Changing a nanobody against a HEPN domain-containing protein

The target, a HEPN domain-containing protein: MLESGREVNTMGAAGPKRSYDRQWEEIEEMLELAQERADEWHEQYEHCRDNGDREGMLKAARNFKALEGVVKTLKWVLGEQGVDHPLM

The starting nanobody binder, numbered sequentially along its chain: QVQLVESGGGLVQAGGSLRLSCAASGFTSDLNFFYWYRQAPGKEREWVAAISNRGRYTRYADSVKGRFTISRDNAKNTVYLQMNSLKPEDTAVYYCNVRLYDESGNRNSYWGQGTQVTVSA

Computed backbone of the complex, before any changes:
């Protein structure tokens, strides 16, 4: 939503490489993507259920649960209130 | 080589409607987010609408909620802004903006040239 300039802070040459340049907007975009893909897997689960495709249901459920973890973690990073701890 | 081409702008009377299009090309990333911005003469560019990668989630500035609808057709790589109940204060150059994530996770932002929308009283 808000567009901001990217500012990068790096550790010195002796420290581990990392990116300090992730902006809150980037994290929000990732959360939105993860939710969107979780919705797609949920819909795929329902589709497979309605067609009796048990293997498809299991695959969709696994992918949904993986994305659920991503969503919880990103909500926790963004400081959203009422979010379960992502590792519980 | 990323290109965004807006179209559909023009002159319309207050209360009228316009549909803007943004044809996107020149990128291979499937992680993309589209935005509409606008800039009135003498004012800073302001955000208008956003749409998620698959189009399931949309967001709007308060000034356009209920009147504007953003949508996308991923098969055509095109984003739309349906503008209804237009007001003179909607007069601006409208810009399409895409934010792309590359394989390394770096975010890049690209802008179209803009299309003029003029709403007469």

Every structure and outcome here is a computed prediction, not a laboratory measurement.

Round 1. The binder is modified by Arg59 to Glu and Ser104 to Tyr, and its predicted affinity falls sharply. No reliable binding arrangement emerges. Arg59, in CDR2, forms a salt bridge with target Glu32, so reversing its charge plausibly brings repulsion. Ser104, in CDR3, has no lasting contact, but its replacement may also contribute.

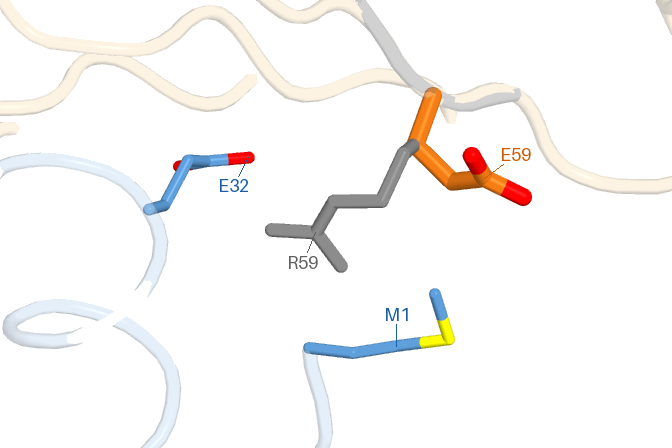
Arg59 to Glu, overlaid on the parent's pose near target Met1 and Glu32, with the old side chain gray, the new one orange and target residues blue. Here and below, any dashes link polar atoms that lie close in one sampled model; the text goes by what most predictions agree on, which may be fewer bonds.

Round 2. Asn53 to Gly with Arg54 to Lys, both in CDR2, is predicted to enhance affinity. Position 53 stops resting against target Leu33 but keeps its backbone hydrogen bond to Glu36, while Lys54 retains the salt bridge to target Glu40. Binder Asp30 gains a salt bridge to target Arg37, and binder Phe33 meets target Glu32 and Leu33 as binder Leu31 loses its packing. Glycine's flexibility may help the loop settle. Both changes enter the parent sequence.

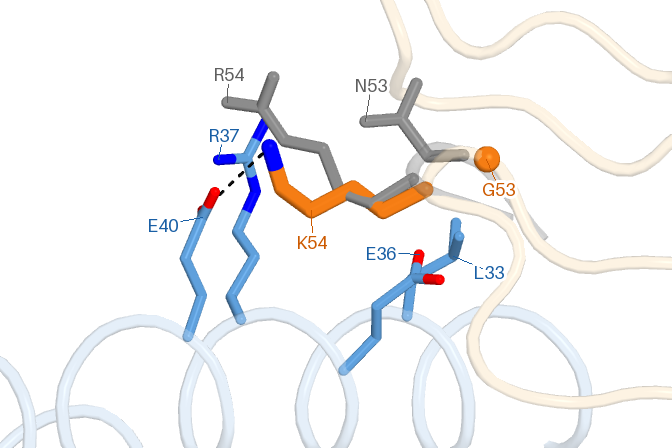
Asn53 to Gly and Arg54 to Lys, with target Leu33, Glu36, Arg37 and Glu40.

Round 3. Ser52 to Gly with Arg56 to His, both in CDR2, is predicted to weaken binding. Gly52 lacks the hydroxyl that hydrogen-bonds to target Glu36. The shorter, mostly neutral His56 gives up arginine's contacts with target Glu36, Asp39 and Glu43, and binder Gly55 also loses its bond to Glu36. The loop's hold on this acidic patch seems to loosen, and the parent stays.

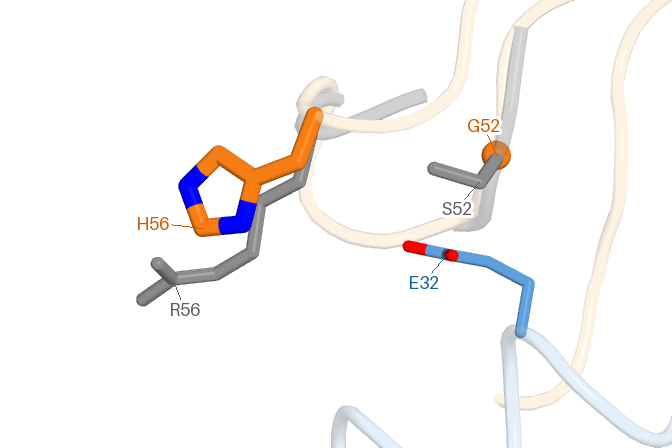
Ser52 to Gly and Arg56 to His near target Glu32, with the parent overlaid on the variant's pose.

Round 4. If the binder acquires Phe33 to Ile in CDR1, the complex is expected to be more stable. Isoleucine keeps the ring's contacts with target Glu29 and Leu33 but leaves Glu32, which binder Ser52 and Tyr57 now lie against. A smaller hydrophobic side chain may let these neighbors approach more closely. Ile33 is carried forward.

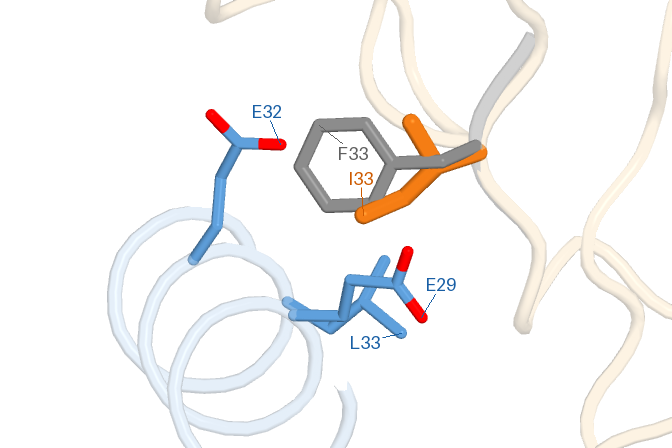
Phe33 to Ile, with target Glu29, Glu32 and Leu33.

Round 5. With Arg56 to Tyr, predicted engagement of the target wanes greatly. Arg56 lies along target Glu36, Asp39 and Glu40 and pairs with Glu43. The variant docks differently, putting Tyr56 against target Glu25, Glu26 and Glu29. In this parent, the arginine may help fix where the binder sits, and it is retained.

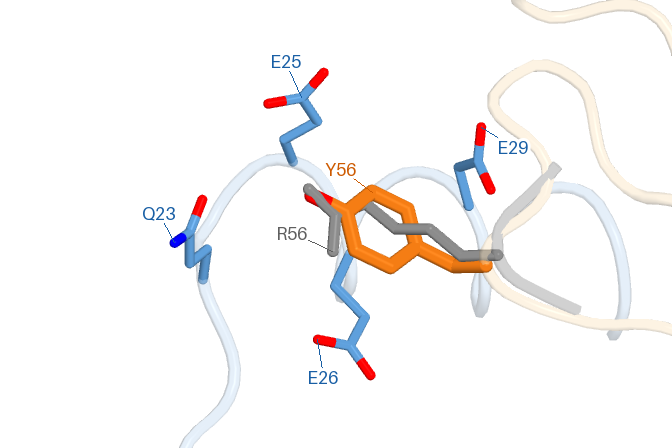
Arg56 to Tyr near target Gln23, Glu25, Glu26 and Glu29, with the parent overlaid on the variant's pose.

Round 6. For Ser52 to His with Tyr57 to Lys, the predicted verdict is an impaired binder. His52 hydrogen-bonds to target Glu32 instead of Glu36. Tyr57 covers target Glu32, Gln35 and Glu36 and bonds to Asp39, whereas Lys57 only grazes the surface. Even among acidic residues, a positive charge may be a poor trade for a broad ring, though the two changes cannot be separated.

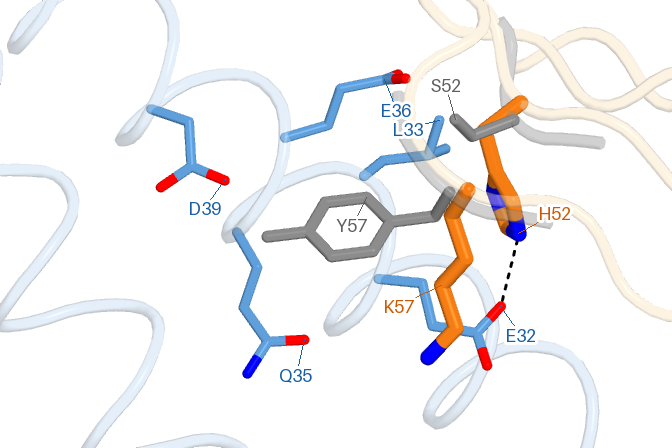
Ser52 to His and Tyr57 to Lys, with target Glu32, Leu33, Gln35, Glu36 and Asp39.

Round 7. The binder takes on Ile33 to Asn and Asn106 to Asp, and its predicted affinity drops steeply. The variant cannot be placed with confidence. Polar asparagine is probably a poor substitute for isoleucine against target Leu33. In CDR3, Asn106 hydrogen-bonds to target Arg22; aspartate could suit that partner, but it adds negative charge near an acidic surface. Either change could be responsible.

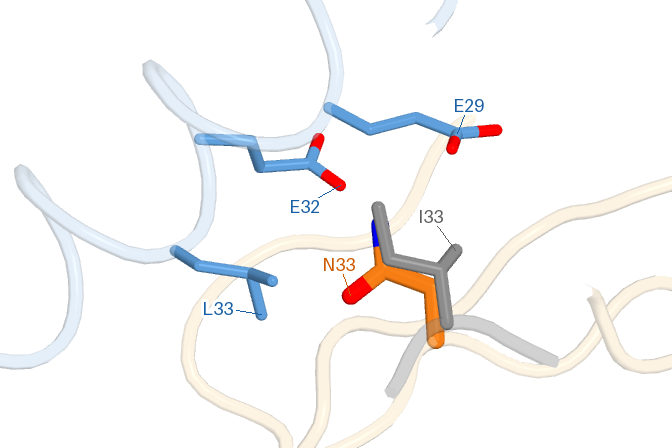
Ile33 to Asn, overlaid on the parent's pose, with target Glu29, Glu32 and Leu33.

Round 8. Tyr101 to Phe in CDR3 is predicted to preserve affinity. Removing the hydroxyl ends hydrogen bonds to target Glu29 and the Glu26 backbone, but the ring still contacts Glu29, Met30 and Leu33 and now rests on Glu26. Ring packing seems to be what counts here. With no gain, the parent keeps Tyr101.

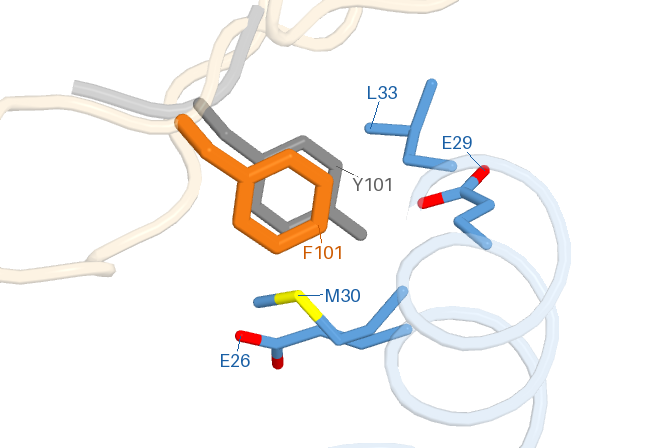
Tyr101 to Phe, with target Glu26, Glu29, Met30 and Leu33.

Round 9. Lys54 to Arg is predicted to leave binding essentially unchanged. Both long, positive residues lie against target Glu36 and Glu40, bond to the former through their backbone and form a salt bridge with the latter. This equivalence suggests that round 2 owes more to Gly53, although the parent has changed since then. Lys54 stays.

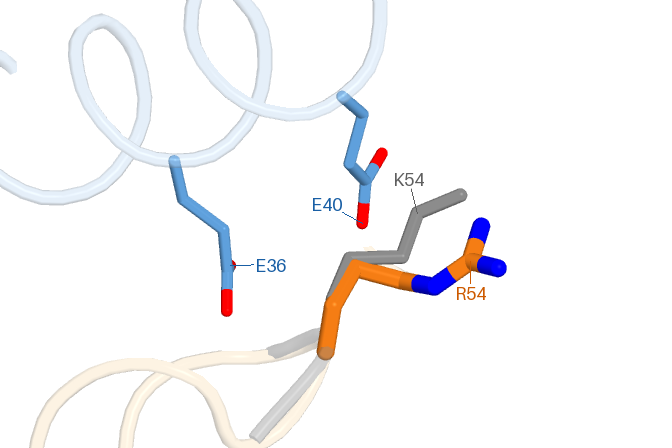
Lys54 to Arg, with target Glu36 and Glu40.

Round 10. Given Gly55 to Tyr and Arg56 to Met, the complex is expected to be far less stable. No convincing pose remains. Gly55 offers a backbone hydrogen bond to target Glu36, and a bulky ring could distort this part of CDR2. Methionine also cannot reproduce the salt bridge to target Glu43. How much each change costs is unresolved.

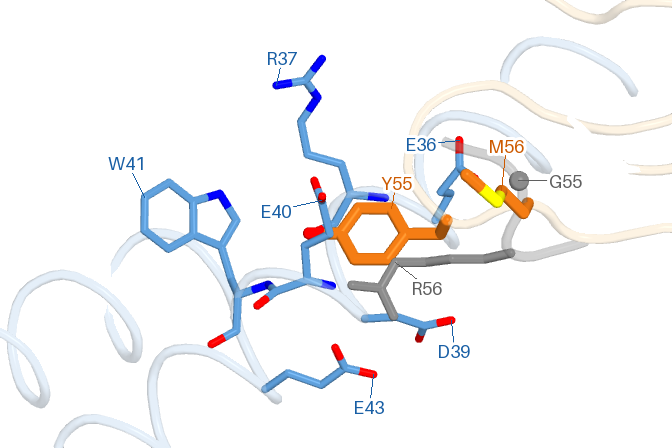
Gly55 to Tyr and Arg56 to Met, overlaid on the parent's pose, with target Glu36, Arg37, Asp39, Glu40, Trp41 and Glu43.

Round 11. With Tyr57 to Phe, predicted engagement persists at about the same level. The hydrogen bond to target Asp39 disappears, while the ring still covers Glu32, Gln35 and Glu36. As at binder position 101, the hydroxyl appears dispensable. The parent keeps its tyrosine.

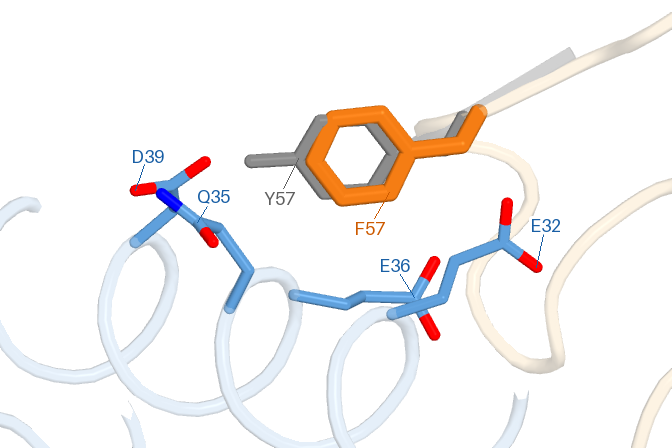
Tyr57 to Phe, with target Glu32, Gln35, Glu36 and Asp39.

Round 12. For Lys54 to Arg with Arg99 to Tyr, the prediction is a poorer binder. Arg54 keeps the lysine's contacts and is neutral alone in round 9, which points to position 99 in CDR3. Tyrosine there makes no persistent contact, forfeiting salt bridges to target Glu25 and Glu29. Binder Tyr101 also shifts away from target Glu29 toward Arg22. Neither change is kept.

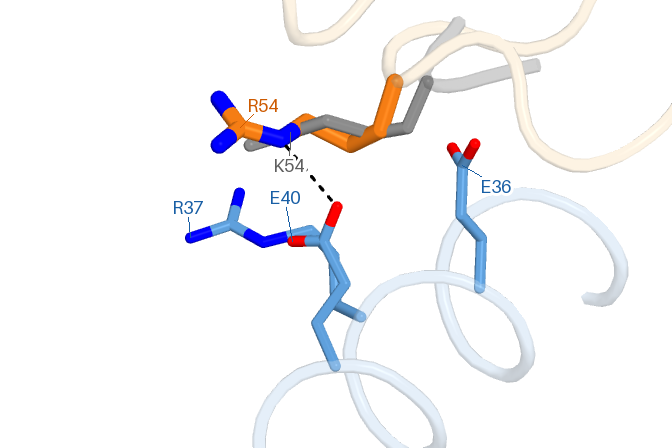
Lys54 to Arg, with target Glu36, Arg37 and Glu40.

Round 13. The binder is altered by Ser52 to Ala and Ser104 to Lys, and its predicted affinity falls a long way. The variant finds no dependable pose. Alanine cannot supply Ser52's hydrogen bond to target Glu36. Ser104 only brushes target Arg22, but lysine would put a like charge near it. Both explanations are plausible, and neither is isolated.

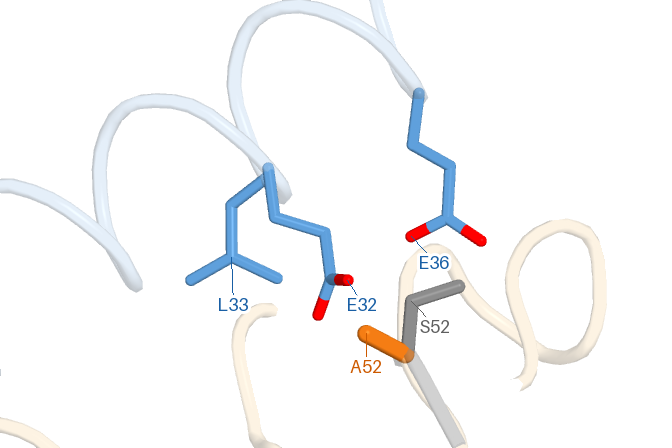
Ser52 to Ala, overlaid on the parent's pose, with target Glu32, Leu33 and Glu36.

Round 14. Asp30 to Gly with Lys54 to Arg is predicted to reduce affinity greatly. The complex is too uncertain to show new contacts. Since this parent tolerates Arg54 alone, suspicion falls on Gly30, which removes the salt bridge to target Arg37 and may make CDR1 floppier. The parent is unchanged.

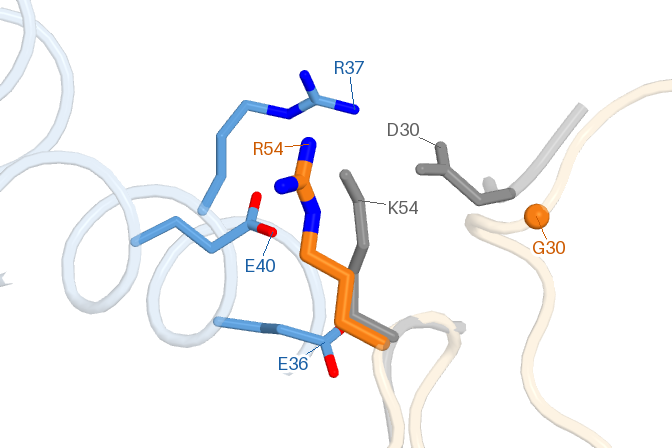
Asp30 to Gly and Lys54 to Arg, overlaid on the parent's pose, with target Glu36, Arg37 and Glu40.

Round 15. Leu31 to Trp in CDR1 is predicted to strengthen binding. Leucine scarcely reaches target Leu33 and Arg37, whereas tryptophan lies against both. Its large ring suits a hydrophobic neighbor and an arginine's long side chain, apparently outweighing the closer approach of binder Lys54 to that same positive residue. Trp31 joins the parent sequence.

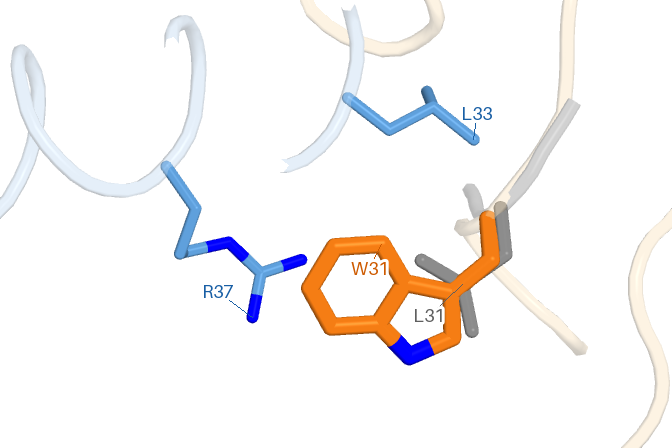
Leu31 to Trp, with target Leu33 and Arg37.

Round 16. If this parent acquires Arg56 to Tyr, the complex is expected to be about as stable as before. Tyrosine keeps the contacts with target Glu36, Asp39 and Glu40, and replaces the Glu43 salt bridge with packing and a hydrogen bond. The parent differs from that of round 5 only by Trp31, which may steady the pose enough to make the charge optional. Arg56 stays.

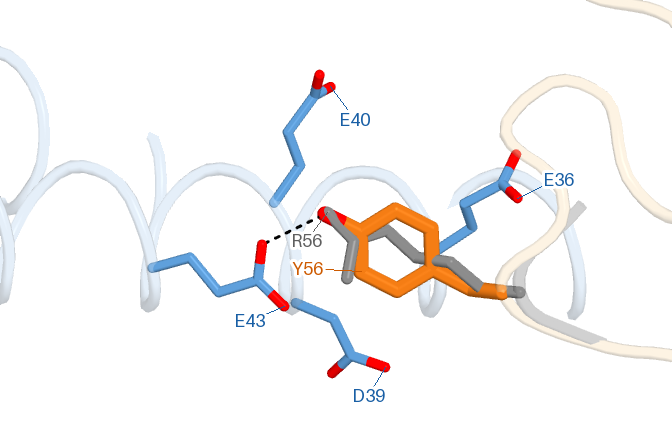
Arg56 to Tyr, with target Glu36, Asp39, Glu40 and Glu43.

Round 17. With Tyr35 to Ile and Arg99 to His, predicted engagement holds roughly steady. Binder position 35 loses its hydrogen bond to target Glu29. His99 gives up both salt bridges but still touches and hydrogen-bonds to Glu29, unlike the tyrosine in round 12. That contact may be enough, or Trp31 may cushion the loss. The changes are not adopted.

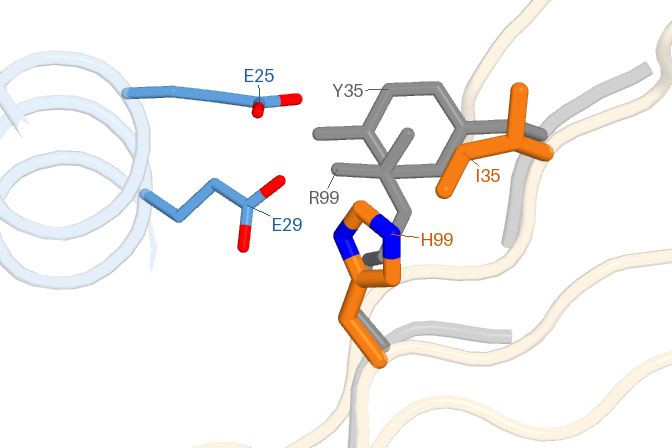
Tyr35 to Ile and Arg99 to His, with target Glu25 and Glu29.

Round 18. For Leu100 to Ile in CDR3, the predicted verdict is an equivalent binder. Neither residue makes lasting contact with the target, so exchanging similar hydrophobic side chains probably disturbs little. Leu100 remains.

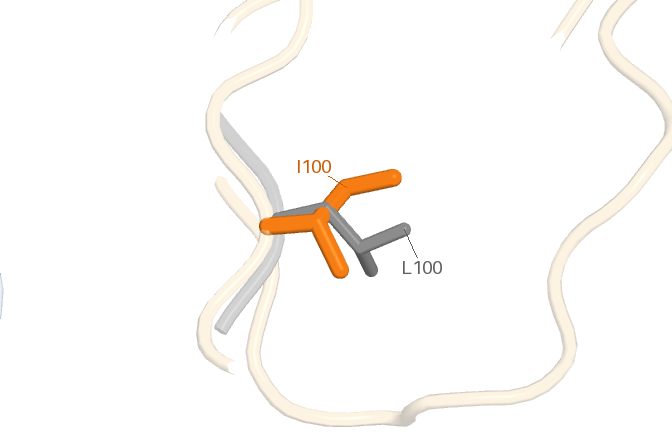
Leu100 to Ile, with no target residue near enough to be drawn.

Round 19. The binder receives Ser52 to Gly and Arg107 to His, and its predicted affinity falls. Gly52 again loses the hydrogen bond to target Glu36. In CDR3, His107 bonds to target Glu26 but gives up salt bridges to Glu25 and Glu29, and binder Arg99 loses Glu25 too. Losses in both loops probably contribute, and the parent stands.

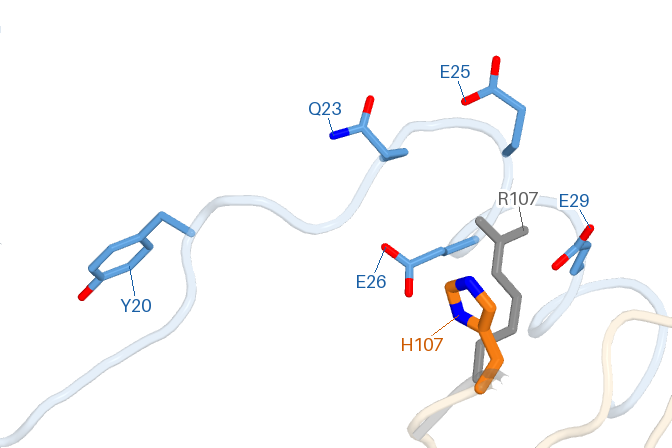
Arg107 to His, with target Tyr20, Gln23, Glu25, Glu26 and Glu29.

The best design overall comes from round 15 and carries Leu31 to Trp, Phe33 to Ile, Asn53 to Gly and Arg54 to Lys. It is predicted to bind far better than the starting binder, with moderate confidence in its interface.

Its sequence is: QVQLVESGGGLVQAGGSLRLSCAASGFTSDWNIFYWYRQAPGKEREWVAAISGKGRYTRYADSVKGRFTISRDNAKNTVYLQMNSLKPEDTAVYYCNVRLYDESGNRNSYWGQGTQVTVSA

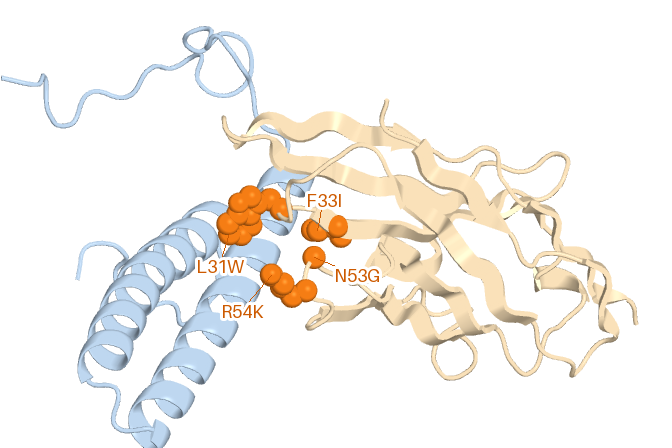
The whole final complex, with the target pale blue, the binder pale orange and side chains that differ from the start as orange spheres.

On this largely acidic, helical surface, the predictions favor close packing around target Leu33: tryptophan at binder position 31, isoleucine at 33 and an aromatic ring at 101. Another ring at binder position 57 covers target Glu32, Gln35 and Glu36. Neither 57 nor 101 appears to need its hydroxyl when changed alone.

Target Glu36 anchors CDR2 through Ser52 and the backbone of positions 53 to 56. The predictions favor glycine at 53, lysine or arginine at 54, and keeping Ser52 and Gly55, although those last two are only ever changed alongside other residues. Binder Arg59 pairs with target Glu32, Arg56 with Glu43, and Arg99 and Arg107 with Glu25 and Glu29. With Trp31 present, Tyr56 is tolerated, as is His99 together with Ile35.

The predictions caution against reversing the charge at binder position 59, making 33 polar, putting tyrosine at 99, histidine at 107 or bulk at 55 or 104, and replacing Asp30 with glycine. These warnings come from paired changes and are less certain than the gains from Trp31 and Ile33, each of which is predicted on its own.